# Replacements in a nanobody designed against alpha-galactosidase

The target was alpha-galactosidase from Strongyloidea, possibly a single domain of it: MSNDLRVIAPEFRRILLNRDVIAIDQDPLGRMGRLMAYMSGISIYVKSITPVYAYDTSFAIAMLNRRNRTNAVQLRLRNLGLTNGRGYLLKNLWSNTPVITVYPSHTLRLRVPATGASMYRAELIKPA

The starting nanobody, numbered sequentially rather than by an antibody scheme, was: DVQLVESGGGLVQAGGSLRLSCAASGFTIKRSPVYWGRQAPGKGREWVSDIEQKGGRTYYASSVKGRFTISRDNAKNTLYLQMNNLKPEDTALYYCVKQSDNEFLVYEVWGQGTQVTVSS

This is the structural model for those sequences.
Amino acid sequence: MSNDLRVIAPEFRRILLNRDVIAIDQDPLGRMGRLMAYMSGISIYVKSITPVYAYDTSFAIAMLNRRNRTNAVQLRLRNLGLTNGRGYLLKNLWSNTPVITVYPSHTLRLRVPATGASMYRAELIKPA
Amino acid sequence: DVQLVESGGGLVQAGGSLRLSCAASGFTIKRSPVYWGRQAPGKGREWVSDIEQKGGRTYYASSVKGRFTISRDNAKNTLYLQMNNLKPEDTALYYCVKQSDNEFLVYEVWGQGTQVTVSS
């Protein structure tokens, strides 16, 4: 398995013990994560995952901060390849915050803790 | 108070064109993200198109790309959607939607919408 999330520096390996993160890594679609952006010491990876509807996938988004201070990134979902107009159910994998509905034009301002990570599952909303 | 007022909808035959307008008040479209969305009867909401606040780059759902053109007039605080080569599946209530600027999208403000009906 060649998953960029799994080959990330050893200090981030504790992230891979989270059950939601493990489920993303073991997603049956079998796609690798891709580095989509790097800014302010934060690497932003996007992985296609299930469910899939009519060739459009769901996504996982991982942001890894190598710096010793918390930084923020501002992300427009369509710029990361999330372009299905039905939208996505976005879940923060590190917290018990409610799932929210997001659309491609949505801009997320996300904080990534010092030497830490933020991860999200963006599940494509099922067709009616 | 934030308000979005859509206009320009109507009944049109397939292949026809319509131009929608969205007049915004209570905020500026230059500073806050606003997009076109739609909702067909019995279906969920769908993002259609947006335009960057800076630079004016435009983006479209794959279902409308090449047929729809978004534009804006910052001085009039108005967003436009030119819809060409309309198809029956474009039939929907079309809205302007103002997004939250927060880290999580807690809510959106929707206008009342303008109905577009495309007959086959």

All structures and outcomes described here are a structural model's predictions, plausible but untested by experiment.

## 1. Proline 33 to asparagine

Replacing proline 33 with asparagine in the binder's CDR1 loop improved the modelled interface, and this candidate became the reference, the design to build on and compare against. The starting nanobody could not be placed reliably on the target, whereas Asn33 now lay lightly against the target's Arg76, Ser105 and Thr107. Asparagine offers hydrogen-bonding groups and a less constrained backbone, either of which may have helped.

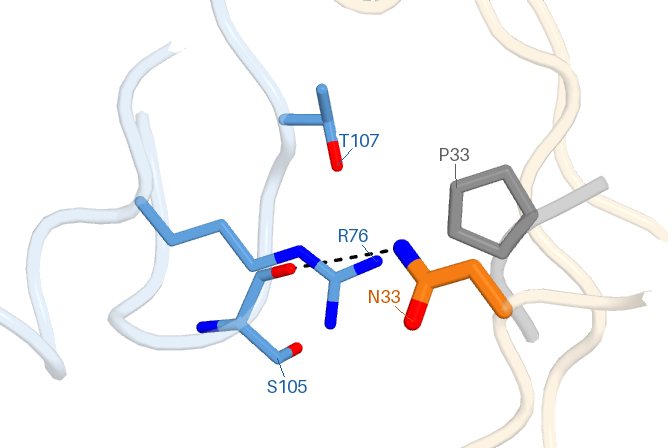
Proline 33 (gray) to asparagine (orange), with target Arg76, Ser105 and Thr107 (blue). The close-ups each come from a single predicted structure, whose polar contacts are dashed; the discussion ignores those that don't recur across predictions.

## 2. Asparagine 102 to serine, leucine 105 to methionine

Two CDR3 replacements, asparagine 102 to serine and leucine 105 to methionine, left the modelled interface essentially unchanged and were not kept. Position 102 had no stable contact either way, and Met105 lost the leucine's packing against target His106. New contacts from binder Tyr35 to target His106 and from binder Gln99 to target Thr107 may have offset that loss.

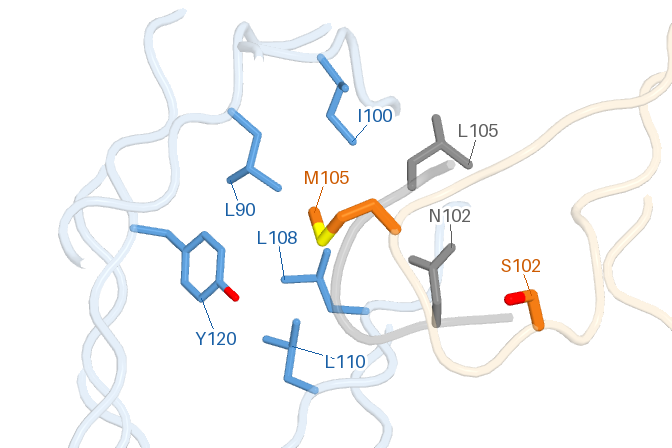
Asparagine 102 to serine and leucine 105 to methionine, with the old binder overlaid on the new pose, beside target Leu90, Ile100, Leu108, Leu110 and Tyr120.

## 3. Tyrosine 59 to glutamate

With tyrosine 59 changed to glutamate in CDR2, the modelled interface deteriorated sharply, so the reference stood. Tyr59 had rested against target Arg78 and hydrogen-bonded to target Asn79, but this candidate had no dependable placement. An acid near arginine looks attractive, yet the broad aromatic ring probably provided a surface that charge could not replace.

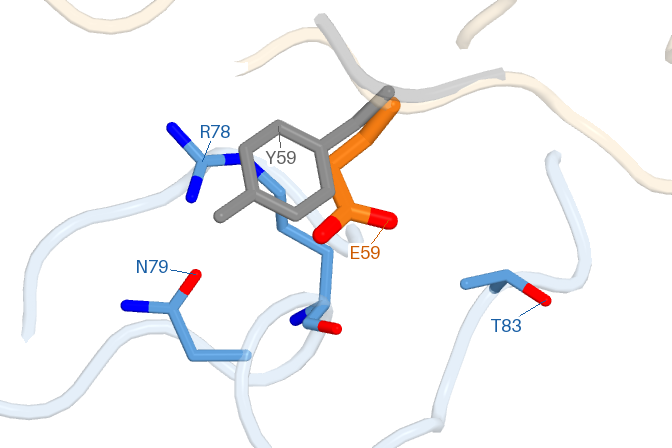
Tyrosine 59 to glutamate, overlaid on the earlier pose, with target Arg78, Asn79 and Thr83.

## 4. Asparagine 102 to glutamate, glutamate 103 to aspartate

This candidate combined asparagine 102 to glutamate with glutamate 103 to aspartate in CDR3. The modelled interface improved, and both were carried forward. Neither new residue held a steady contact, and Glu103's packing against target Arg109 disappeared.

The gains lay elsewhere: binder Asp50 formed a salt bridge with target Arg76 and a hydrogen bond to target Ser105, while binder Tyr35 bonded to target His106. Binder Trp47 lost its packing on target Thr83, and binder Tyr59 its bond to target Asn79. The benefit seemed indirect and could not be assigned to either replacement.

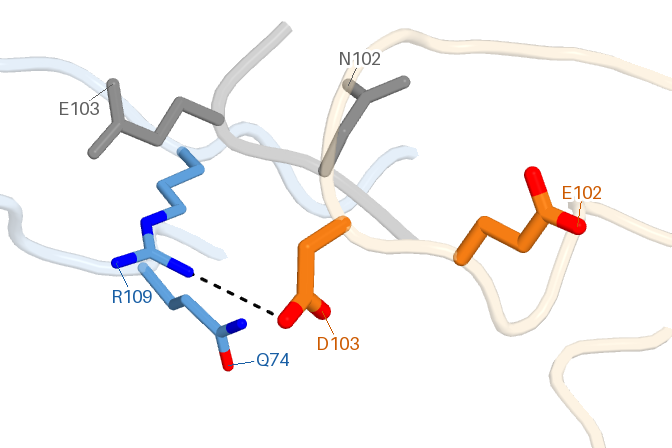
Asparagine 102 to glutamate and glutamate 103 to aspartate, with the old binder overlaid on the new pose, beside target Gln74 and Arg109.

## 5. Asparagine 33 to serine, tyrosine 59 to glutamate

Pairing asparagine 33 to serine with tyrosine 59 to glutamate made the modelled interface deteriorate severely, and neither was retained. In the reference, Asn33 hydrogen-bonded to the backbone of target Ser105 and Tyr59 lay against target Arg78. The candidate could not be positioned with confidence. Glu59 had already had that effect alone, so serine's contribution remained unknown.

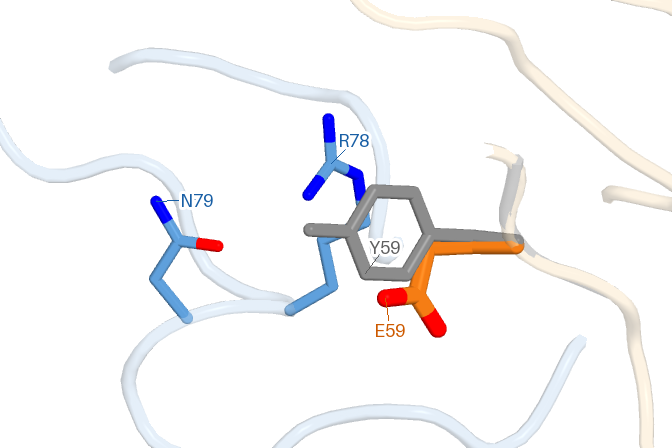
Tyrosine 59 to glutamate, overlaid on the earlier pose, with target Arg78 and Asn79.

## 6. Glutamate 52 to aspartate, phenylalanine 104 to tyrosine

Glutamate 52 to aspartate in CDR2, together with phenylalanine 104 to tyrosine in CDR3, improved the modelled interface and gave a new reference. Glu52 had formed a salt bridge with target Arg78, which the shorter Asp52 only grazed. Neither aromatic residue at 104 made a stable contact at this stage. The contacts did not explain the gain.

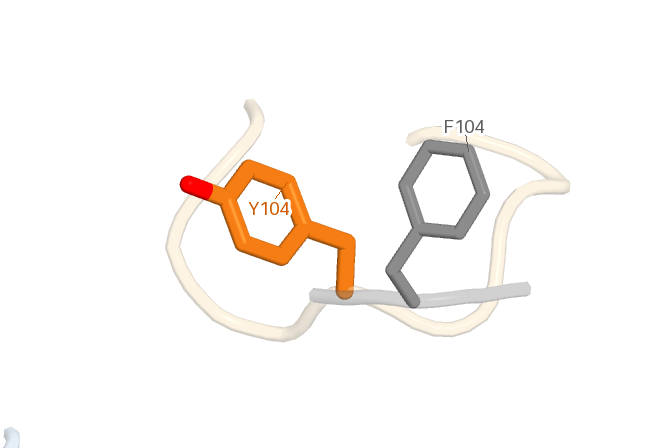
Phenylalanine 104 to tyrosine, with no target residue near enough to draw.

## 7. Glutamine 53 to proline, glutamine 99 to asparagine

After glutamine 53 was changed to proline in CDR2 and glutamine 99 to asparagine in CDR3, the modelled interface deteriorated greatly. Both were discarded. Pro53 lost a faint contact with target Arg76. Gln99 had packed against target His106 and bonded to the backbone of target Thr107, whereas the shorter Asn99 bonded to the backbone of target Ser105. The binder also lost Asn33's bond and Trp47's packing at that serine, and Tyr35's bond to target His106. This candidate alone could not separate the two replacements.

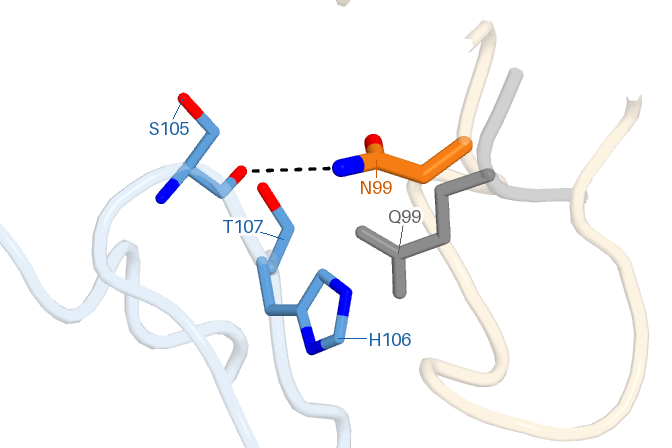
Glutamine 99 to asparagine, with target Ser105, His106 and Thr107.

## 8. Glycine 55 to threonine, glutamine 99 to aspartate

Glycine 55 to threonine in CDR2 came with glutamine 99 to aspartate in CDR3. The modelled interface improved, making this the reference. Position 55 had no lasting contact before or after. Asp99 gave up packing against target His106, but kept the bond to the backbone of target Thr107 and added one to its side chain, whose hydroxyl suits a carboxylate.

Binder Asn33 also bonded to that threonine and packed against target Arg76. Framework Arg45 traded packing on target Tyr103 for a hydrogen bond from its own backbone, while binder Asp50 lost its salt bridge to target Arg76 and its packing on target Arg78. Richer bonding around the threonine plausibly helped, although neither replacement was tested alone.

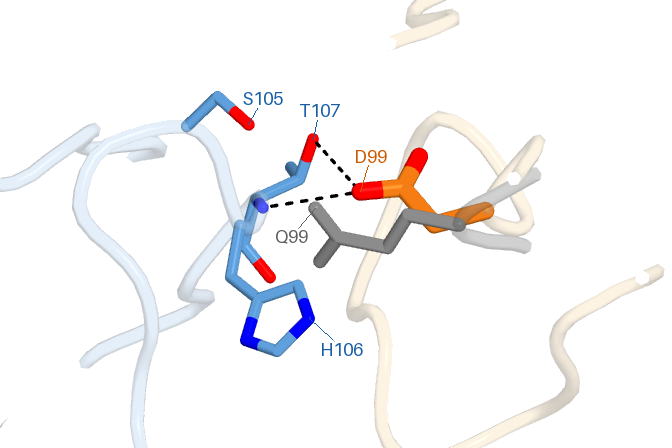
Glutamine 99 to aspartate, with target Ser105, His106 and Thr107.

## 9. Valine 106 to tyrosine

Changing valine 106 to tyrosine in CDR3 caused the modelled interface to deteriorate, so valine stayed. Val106 had no steady contact, while Tyr106 hydrogen-bonded to target His106. Amid other rearrangements, binder Asn33 lost its bond to the backbone of target Ser105, and binder Tyr35 stopped packing against that serine. The larger ring may have won its contact at the expense of the surrounding fit.

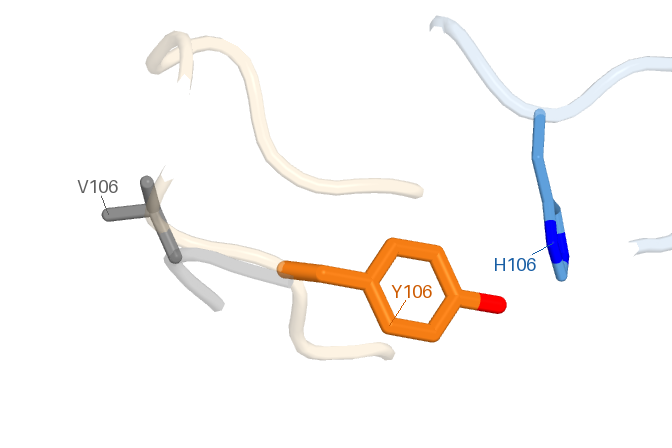
Binder valine 106 to tyrosine, with target His106.

## 10. Lysine 54 to aspartate, valine 106 to tyrosine

When lysine 54 to aspartate in CDR2 accompanied valine 106 to tyrosine, the modelled interface deteriorated and the reference was kept. Neither residue at 54 engaged the target consistently. Tyr106 packed against target Ile100 and His106, but binder Tyr35 lost both its packing and its bond to that histidine, suggesting competition between the tyrosines. Binder Asp50 regained its salt bridge to target Arg76 without rescuing the candidate.

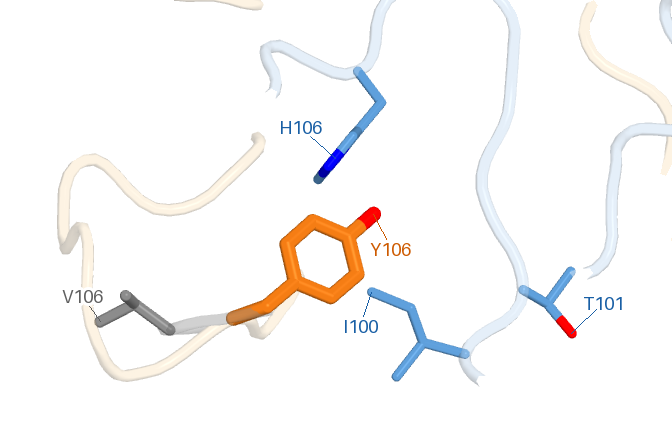
Valine 106 to tyrosine, with the old binder overlaid on the new pose, beside target Ile100, Thr101 and His106.

## 11. Threonine 58 to lysine

With threonine 58 changed to lysine in CDR2, the modelled interface held roughly level, and the replacement was not adopted. Neither side chain had a persistent target contact, which probably explained why the added length and positive charge were tolerated.

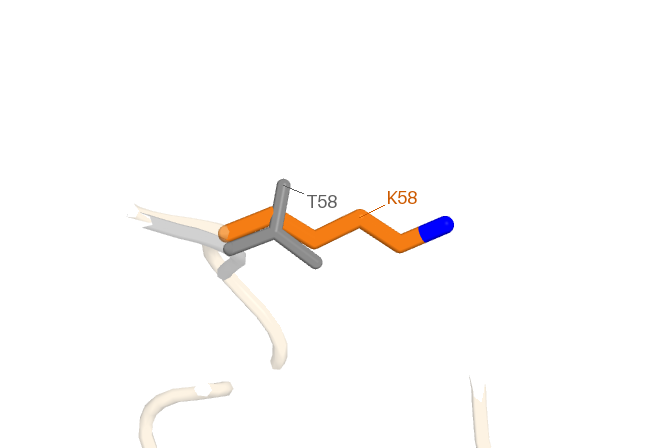
Threonine 58 to lysine, with no target residue near enough to draw.

## 12. Tyrosine 104 to aspartate

Tyrosine 104 to aspartate made the modelled interface deteriorate steeply and was rejected. Although Tyr104 had lacked stable contacts when introduced, in the current reference it nestled against the target's Ile100, Val102, His106 and Leu108. It also bonded to the backbone of target Thr101 and paired backbone to backbone with target Thr107. Asp104 kept none of this, and binder Tyr35 lost its hold on target His106. A small, charged side chain was presumably a poor match for this largely hydrophobic patch.

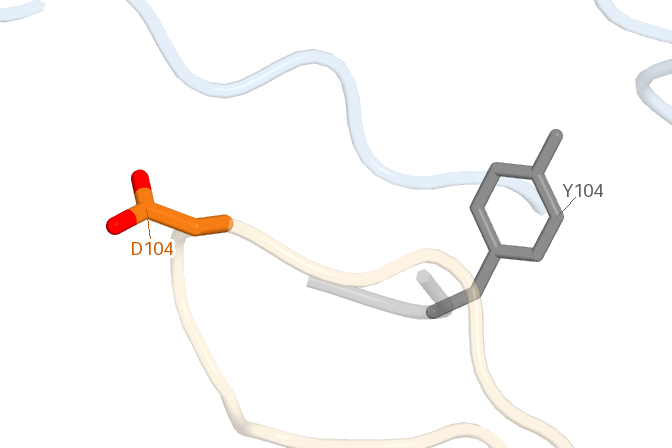
Tyrosine 104 to aspartate, with the old binder overlaid on the new pose and no target residue near enough to draw.

## 13. Aspartate 52 to glutamine, valine 106 to tyrosine

This candidate carried aspartate 52 to glutamine and valine 106 to tyrosine. Its modelled interface deteriorated greatly, leaving the reference in place. There, Asp52 formed a salt bridge with target Arg78, whereas neutral Gln52 only brushed target Arg78 and Asn79. Tyr106 scarcely reached target His106, and binder Tyr35 again lost its contacts with that histidine. The decline exceeded that from Tyr106 alone, suggesting an added cost from losing the charge at 52.

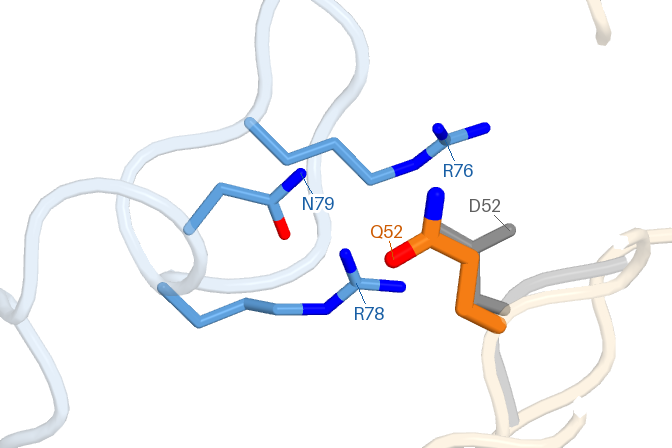
Aspartate 52 to glutamine, with target Arg76, Arg78 and Asn79.

## 14. Glutamine 53 to proline, aspartate 99 to glutamine

Glutamine 53 to proline was combined with a reversal, aspartate 99 to glutamine. The modelled interface deteriorated severely, and neither went forward. Position 53 still grazed target Arg76, but the binder's pose shifted. Gln99 recovered its packing against target His106 and kept the bond to the backbone of target Thr107, while both it and binder Asn33 lacked the bonds to that threonine's side chain. Either replacement could have contributed.

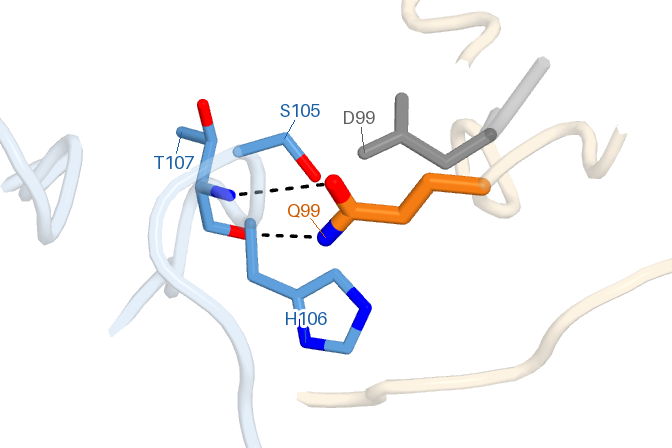
Aspartate 99 to glutamine, with target Ser105, His106 and Thr107.

## 15. Glutamine 53 to proline, valine 106 to tyrosine

With glutamine 53 to proline alongside valine 106 to tyrosine, the modelled interface deteriorated sharply and the candidate was set aside. Pro53 retained a slight contact with target Arg76, and Tyr106 both packed against and bonded to target His106. However, hydrogen bonds were lost from binder Asn33 to the backbone of target Ser105 and from the backbone of binder Asp101 to target Gln74. Proline appeared to deepen the harm seen with Tyr106 alone.

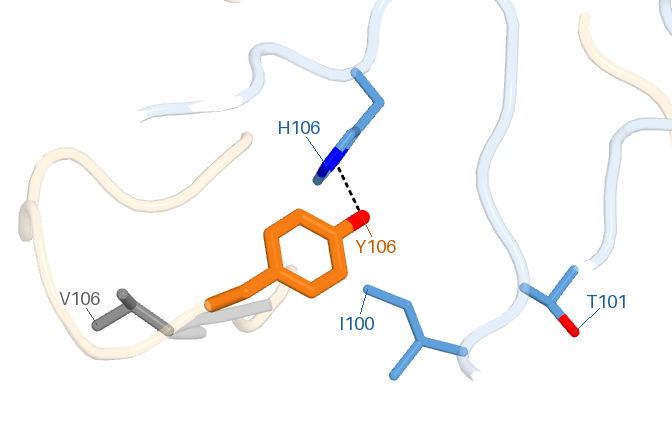
Valine 106 to tyrosine, with the old binder overlaid on the new pose, beside target Ile100, Thr101 and His106.

## 16. Tyrosine 104 to arginine

Changing tyrosine 104 to arginine brought a large deterioration in the modelled interface, so tyrosine remained. Arg104 left the patch around target Ile100 and Leu108 and merely skimmed target Arg109, a like charge. Binder Tyr35 also stopped packing against target His106. Since both charges had fared badly at 104, the likely common cause was the loss of a neutral aromatic ring.

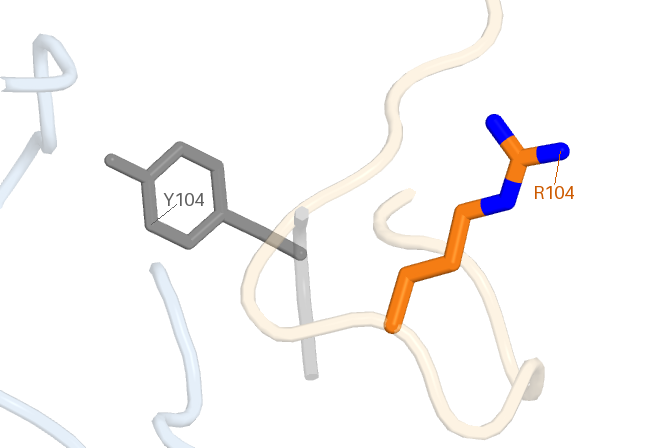
Tyrosine 104 to arginine, with the old binder overlaid on the new pose and no target residue near enough to draw.

## 17. Glutamine 53 to proline

On its own, glutamine 53 to proline made the modelled interface deteriorate greatly, and it was not kept. The direct loss was only a glancing contact with target Arg76. Binder Asn33, however, exchanged packing on that arginine for a hydrogen bond and lost its bond to the backbone of target Ser105, while framework Arg45 reverted from bonding to packing at target Tyr103. Proline restricts the backbone and removes its amide hydrogen, so it may have distorted CDR2. That could also account for much of the decline in candidates 7, 14 and 15.

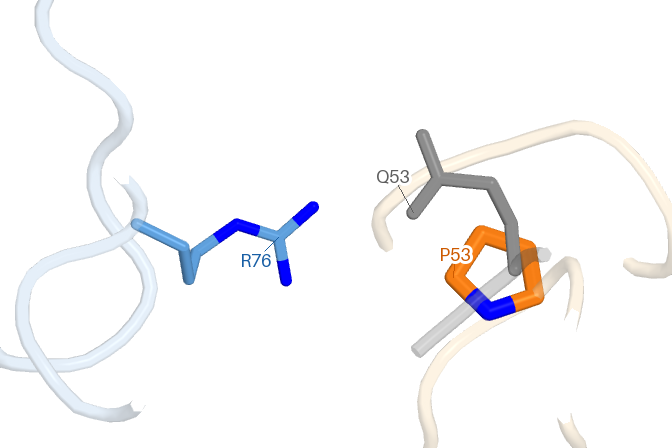
Glutamine 53 to proline, with target Arg76.

## The resulting design

Candidate 8 was the best overall, with this sequence: DVQLVESGGGLVQAGGSLRLSCAASGFTIKRSNVYWGRQAPGKGREWVSDIDQKTGRTYYASSVKGRFTISRDNAKNTLYLQMNNLKPEDTALYYCVKDSDEDYLVYEVWGQGTQVTVSS

It differed from the start by Asn33, Asp52, Thr55, Asp99, Glu102, Asp103 and Tyr104. Its modelled interface had improved greatly, although confidence in that interface was only moderate.

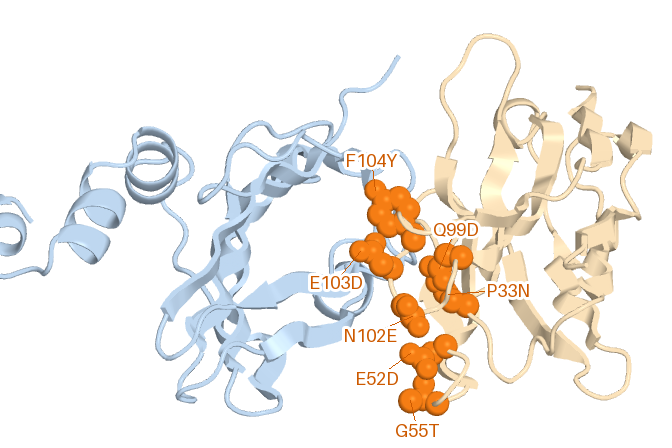
The whole final complex, with the target pale blue, the binder pale orange and side chains that differ from the start as orange spheres.

## What this target wants from a binder

The predictions favored an aromatic residue at binder position 104, with tyrosine covering the target's Ile100, Val102, His106 and Leu108. Along target Ser105 to Thr107, they favored hydrogen-bonding partners, supplied by the binder's compact Asn33 and Asp99 and its aromatic Tyr35. Target Arg78 was best met by acids and a ring together: salt bridges from binder Asp50 and Asp52, and packing from binder Tyr59. Framework Trp47 added a broad contact around target Gly85 and Tyr103 to Ser105, although binder positions 35, 47 and 50 were never varied.

The predictions disfavored aspartate or arginine at binder position 104, glutamate at 59, proline at 53, tyrosine at 106 and probably loss of the acid at 52. Overall, they favored preserving the network around target Ser105 to Thr107 over adding a contact that disturbed it.